# Minibinder design against an Austwickia methyltransferase domain-containing protein

Target sequence: MAALVHGLTGEGSRVLDAGCGVGGVAAVLAGLGHQVMGVDVDLEALRVAAEEVPRVPFWLSDLADLDVPQAALAGGFDVVLLADVVPRLRPGIVGAVMGQLVGVCRPGGSVVAGFAADPGTVVEYEGACRSVGLVAGDRWSGWSGEVFSPGSRYVVAVHHRPVVREQGPRAGWWARLFGAR

Starting binder: MKKVKTIDEMTEEERRELVKNFLEWWLGGEEPADDEIFIVIPSSISFDELLEEYKDVVEEVIEKYK

All structures and effects below come from a prediction model, and real binding may differ.

## The loop and strand beside target R55 and W59

Design 1 introduces E31D, D34H and E52Y, and predicted affinity is essentially unchanged. D31 keeps the salt bridge to target R55, while position 34 stays off the interface. On helix 2, Y52 trades a hydrogen bond and packing with target W173 for packing on L177. The starting binder remains the template, the best design so far, on which new mutations are made.

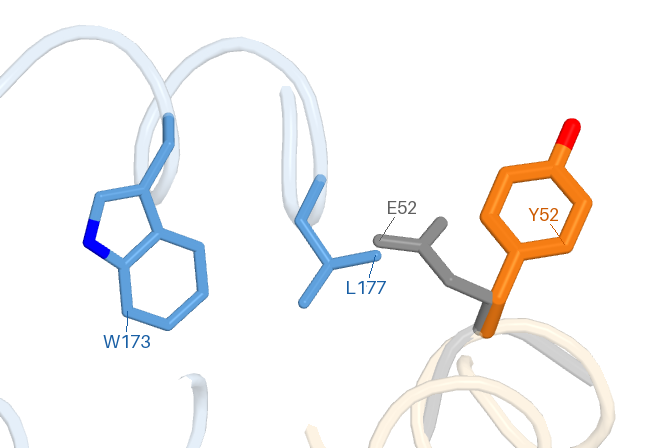
E52Y near target W173 and L177, with the old side chain gray, the new one orange and target residues blue. In every panel, a dashed line is a polar contact in that particular model; only those that persist from model to model count as bonds in the text.

With E31W, I41F and E52D, design 2 has higher predicted affinity and becomes the template. The pose shifts. W31 gives up the salt bridge but lies across target R55, V56 and P57. F41 packs on target W59 and D67 and pairs its backbone with L60, while D52 loses target W173. The broad aromatic faces plausibly outweigh the lost polar bonds, though no mutation is isolated.

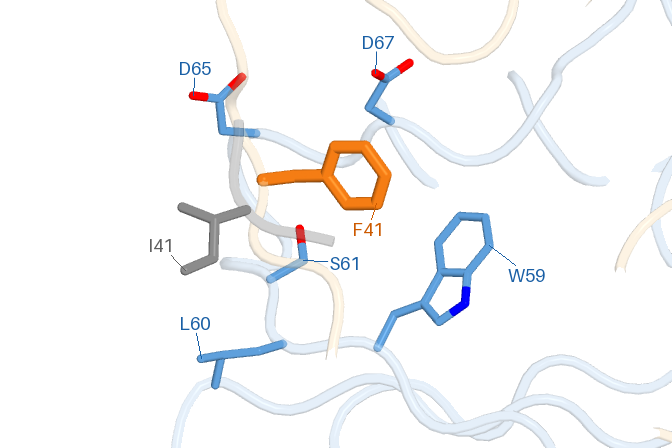
I41F beside target W59, L60 and D67, with the old binder laid onto the new pose.

Design 3 carries L23Y, W26F and I62R, and predicted affinity decreases. On helix 1, W26 packs on target R14, L73, G76 and F77; the smaller F26 keeps R14 and L73 and reaches A72, but leaves G76 and F77. Positions 23 and 62 make no steady contact before or after, so reduced coverage at 26 is the visible suspect.

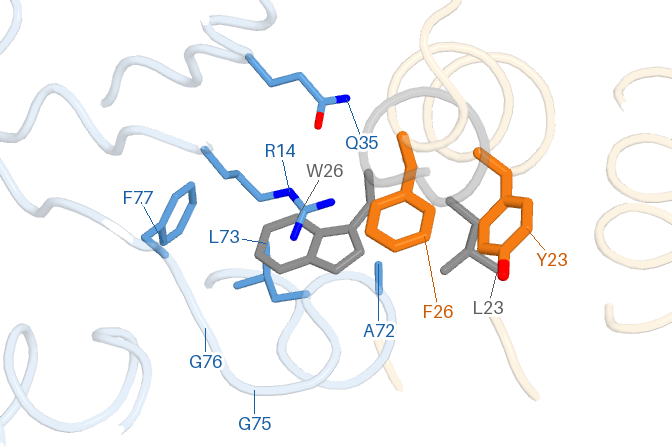
W26F and L23Y, with target R14, L73, G76 and F77.

## The N-terminus and the target helix from L43 to A50

K2N, A33F and S46T give design 4 a lower predicted affinity. N2 loses the backbone hydrogen bond to target R47, and the faint contacts of binder positions 33 and 46 disappear. As the pose shifts, binder V4 and F38 both leave target L43, which may matter more than any single side chain.

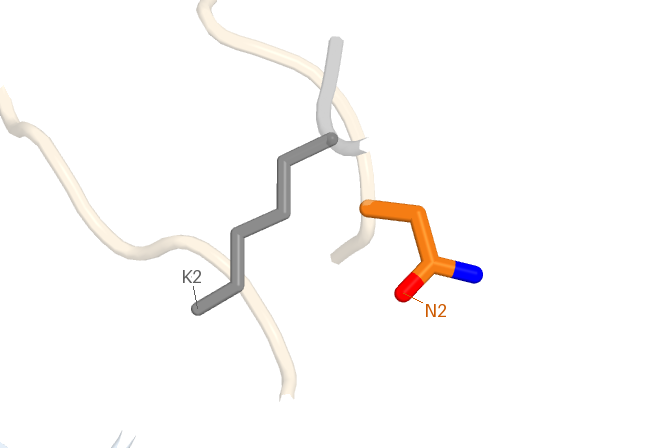
K2N, with the old binder laid onto the new pose and no target residue close enough to draw.

Design 5, with W31L, A33P and S44G, is expected to be a weaker binder. L31 reaches only target R55, apparently lacking the breadth to cover V56 and P57. Neither P33 nor G44 makes steady contact, though both could alter the loop backbone. The pose shifts, and binder K2 and V4 lose their hold on the target helix.

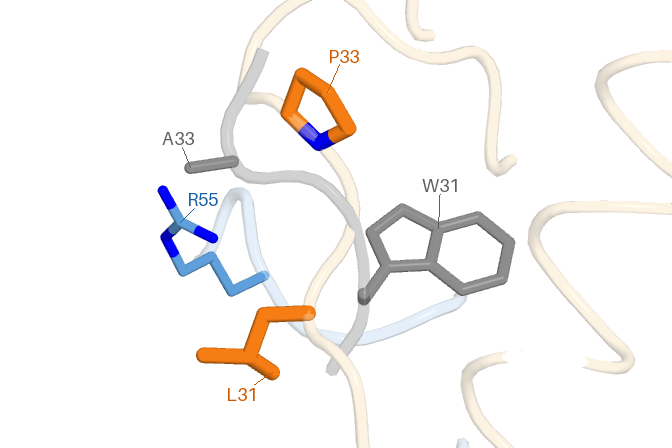
W31L and A33P near target R55, with the old binder laid onto the new pose.

For V4E, L23K and D48E in design 6, the predicted effect is strongly negative. The model cannot place this binder reliably, so the cause is uncertain. In the template, V4 packs on target L43 and D48 on target P69, while L23 has no steady partner. A charge beside a leucine is one plausible cost.

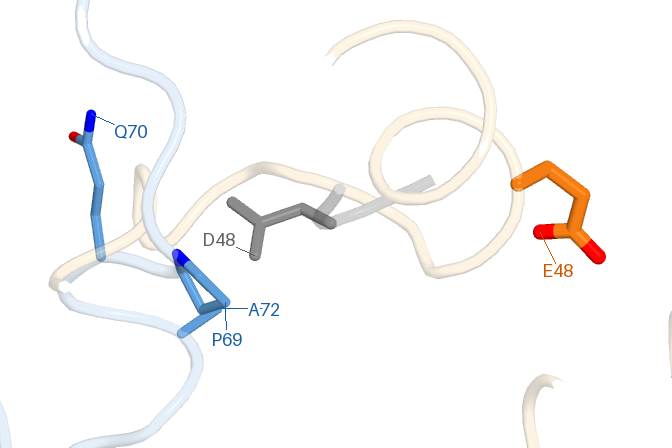
D48E near target P69, Q70 and A72, with the variant laid onto the template's pose.

## The hydrophobic surface around target W59 and L60

Predicted affinity falls in design 7, which combines L18D, I39Y and F41L. Position 18 stays clear of the target. I39 and F41 both pack on target W59 and hydrogen-bond to the L60 backbone, whereas their replacements only graze the surface. Backbone pairing here seems to depend on how the side chains fit.

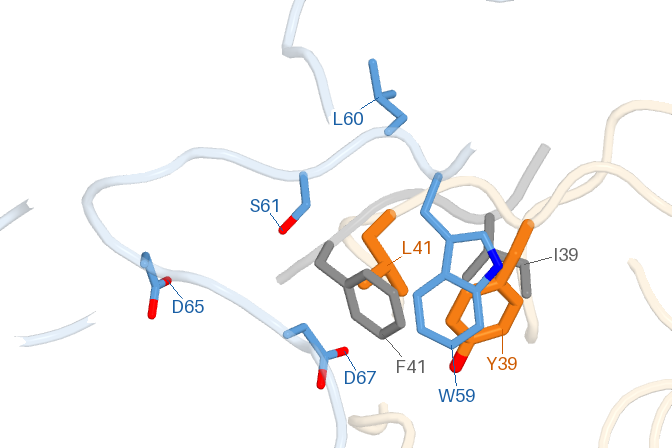
F41L and I39Y beside target W59, L60 and D67.

Design 8 makes M1I, F22S and E30S, and its predicted affinity is lower. F22 spans target M37, W59, P69 and L73, a nonpolar patch too wide for serine, which only brushes P69. S30 loses the salt bridge to target R55, and I1 keeps little of methionine's contact with target R47. Any of these could contribute.

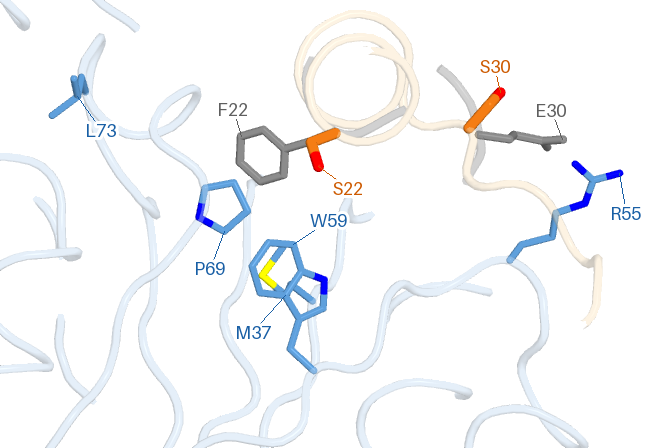
F22S and E30S, with target M37, R55, W59, P69 and L73.

V4F, L18R and F38V raise predicted affinity greatly, making design 9 the template. Where V4 touches only target L43, F4 covers L43, L46, R47 and L60. Much of that surface previously lay under binder F38, and the smaller V38 now packs on target W59. The two mutations look complementary, one making room for the other, but neither is tested alone. R18 makes no steady contact.

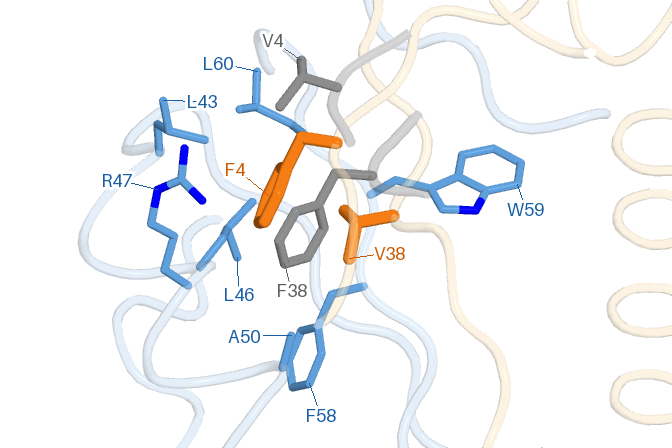
F38V and V4F among target L43, L46, R47, W59 and L60.

Design 10 adds K2R, I39A and L51I, with a neutral predicted effect, so the template stays. R2 keeps contact with target A50 and adds hydrogen bonds and a salt bridge to target E51. A39 retains target W59 and the L60 backbone bond, suggesting that a small nonpolar residue suffices. I51 moves from target W174 to W173. Extra polar bonds bring no net gain in this combination.

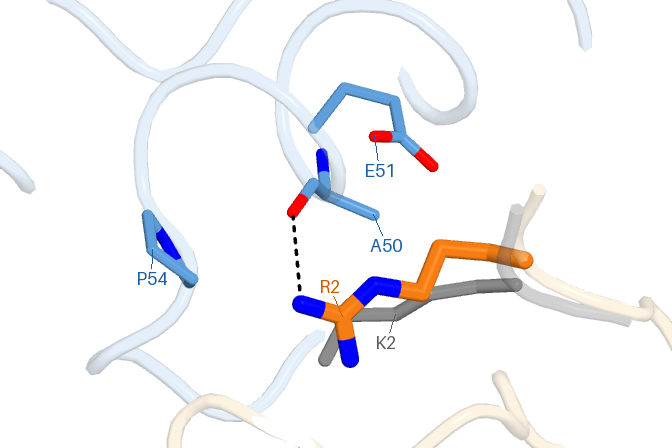
K2R beside target A50, E51 and P54.

With F22Y, F41L and F47Y, design 11 is expected to be a much weaker binder. All three positions lose target W59. Y22 moves to target M37 and A72, L41 packs on L60 without the backbone bond, and Y47 keeps only P69. The added hydroxyls may fit this nonpolar cluster poorly, although F41L also appears in the weaker design 7.

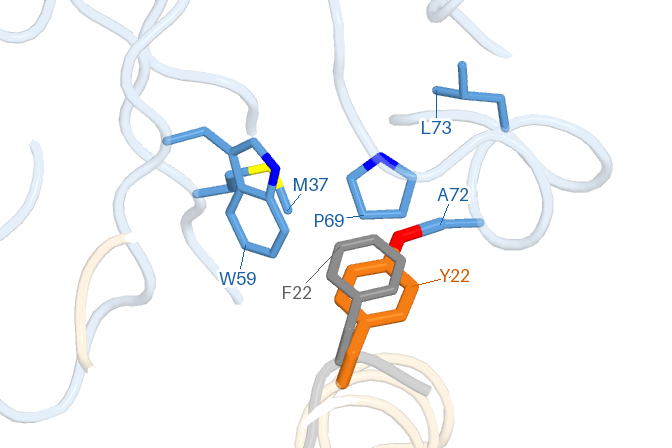
F22Y among target M37, W59, P69, A72 and L73.

Predicted affinity decreases with F4Q, G28A and F47Y in design 12. Q4 keeps target L43 and hydrogen-bonds to R47, but leaves L46 and L60. A28 loses a marginal contact with target Q35. Y47 preserves phenylalanine's contacts this time, which points toward lost nonpolar packing at position 4.

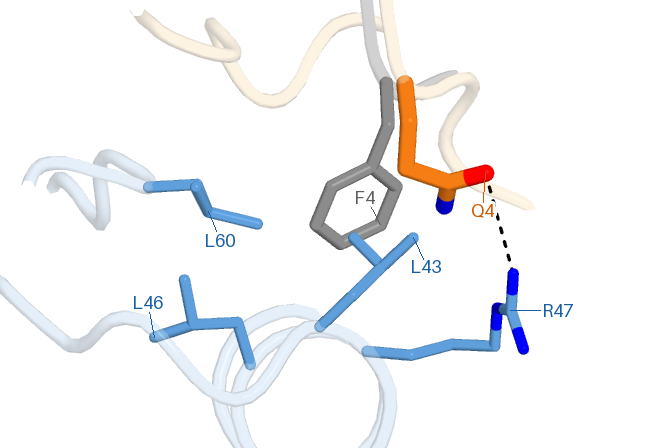
F4Q beside target L43, L46, R47 and L60.

## The aromatic patches and the target's C-terminal helix

Design 13 tests W25L, W26V and W31K, and predicted affinity is far lower. No dependable pose emerges. In the template, W25 covers target Q35, V36, M37 and P57, W26 covers R14, L73, G76 and F77, and W31 covers R55 to P57. Losing these large rings probably removes too much packing, and K31 could also repel target R55.

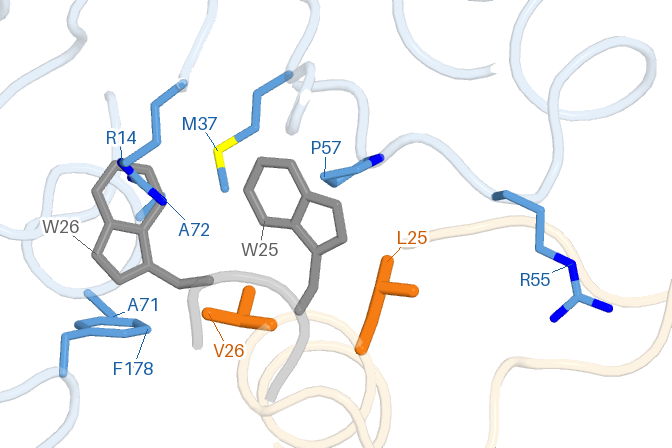
W26V and W25L, with target R14, M37, P57 and F178.

W31F, L51M and D52E increase predicted affinity, and design 14 becomes the template. F31 covers target R55, V56 and P57 just as tryptophan does, and M51 keeps target W174. The longer E52 reaches target W173 as well as W174. Binder W26 also gains hydrogen bonds to target Q35 and A74, so the benefit may be distributed.

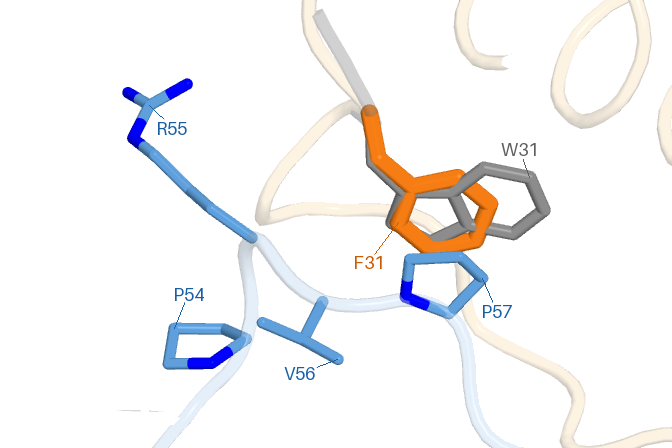
W31F against target R55, V56 and P57.

The predicted effect of K2E, E52Q and K55N in design 15 is strongly negative. Binder E2 loses target A50 and E51, perhaps repelled by the latter. Q52 moves from target W173 and W174 to L177, and the shorter N55 no longer reaches W173. The binder thus loosens at two separate sites.

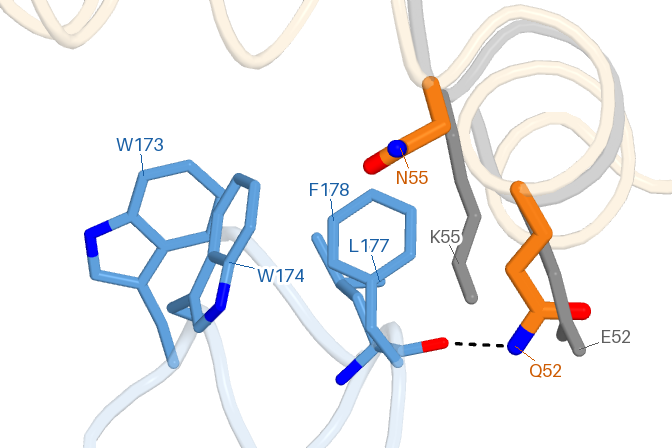
E52Q and K55N near target W173, W174 and L177.

## The backbone pairing at target L60 and the R55 patch

Design 16 combines K2Q, A33D and F41L, and predicted affinity drops sharply. Q2 keeps target A50 but loses the backbone bond to E51, while D33 adds a salt bridge to target R55. L41 packs only on target L60, giving up W59, S61, D67 and the backbone pairing. Every design with F41L loses that pairing and is predicted weaker, though it always has other mutations too.

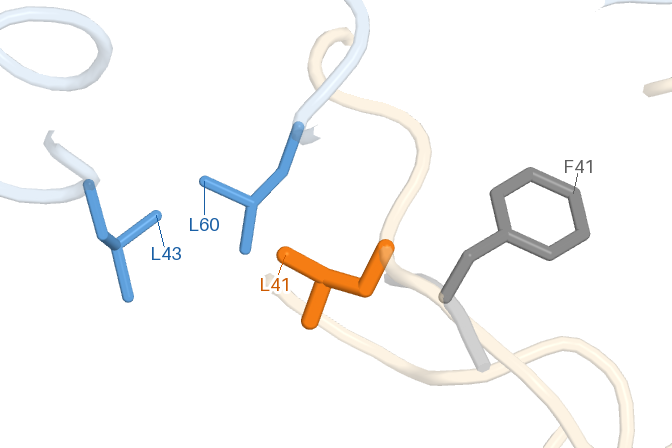
F41L near target L43 and L60, with the old binder laid onto the new pose.

L23V, I39D and E52N leave design 17 with much lower predicted affinity. V23 still packs on target F178, but N52 loses target W173 and W174. D39 loses target W59 and the L60 backbone bond. Since alanine keeps both, aspartate's charge is a likelier problem than its size.

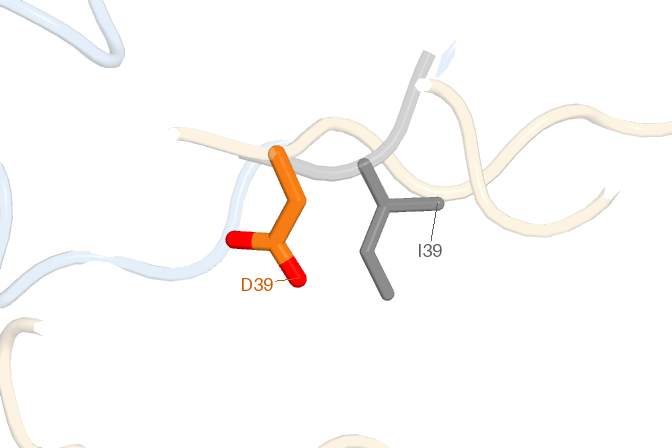
I39D, with the old binder laid onto the new pose and no target residue close enough to draw.

Design 18, carrying E30Y, F31E and E52Q, is expected to be a far weaker binder. The salt bridge to target R55 passes from position 30 to 31, at the cost of the ring's packing on R55, V56 and P57. Q52 hydrogen-bonds to target W173 but leaves W174, and the pose shifts. Charge pairing appears a poor substitute for aromatic coverage here.

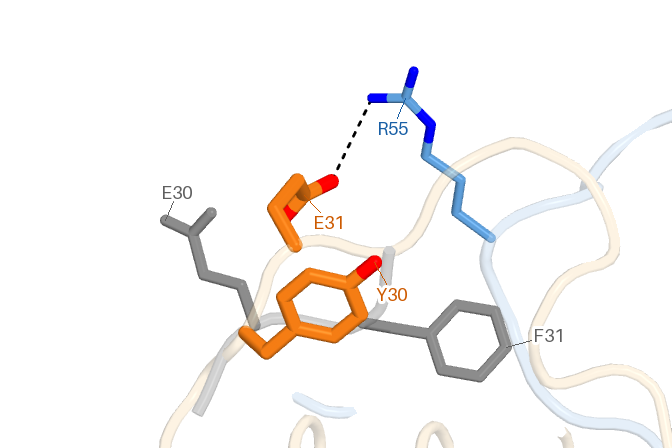
F31E and E30Y near target R55, with the old binder laid onto the new pose.

## What the predictions favor

Design 14 is the best overall, with a confidently modelled interface and much higher predicted affinity than the start. It carries V4F, L18R, E31F, F38V, I41F and L51M.

Final binder: MKKFKTIDEMTEEERRERVKNFLEWWLGGEFPADDEIVIVFPSSISFDELMEEYKDVVEEVIEKYK

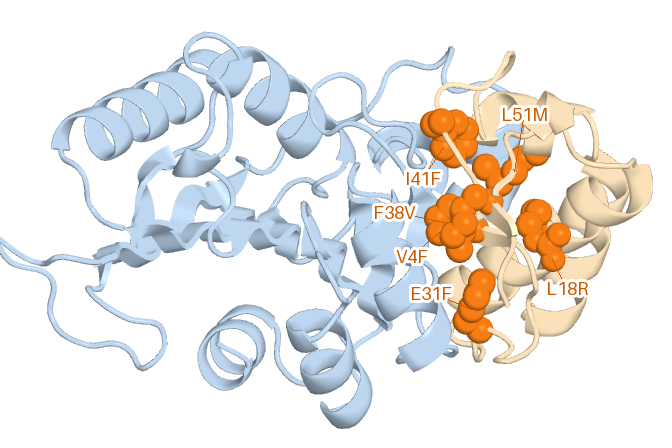
The whole final complex, with the target pale blue, the binder pale orange and side chains that differ from the start as orange spheres.

Because mutations come in groups, the preferences at single positions are inferences. The predictions favor broad aromatic packing: binder F4 on target L43, L46 and L60, with a small V38 making room; F22 and F47 around target W59; W25 and W26 on the patches at target M37 and F77; and phenylalanine or tryptophan at 31 across target R55 to P57.

Backbone pairing with target L60 is best supported by F41 and by isoleucine or alanine at 39. At the edges, the model favors a basic residue at 2 near target E51, E30 beside target R55, and long side chains such as M51, E52 and K55 against target W173 and W174, although position 52 tolerates some variation.

The changes to avoid are polar or charged residues at 4, 22 and 39, tyrosine at 39, leucine at 41, and nonaromatic replacements at 25, 26 and 31. In these predictions, a new salt bridge or hydrogen bond rarely makes up for lost nonpolar packing.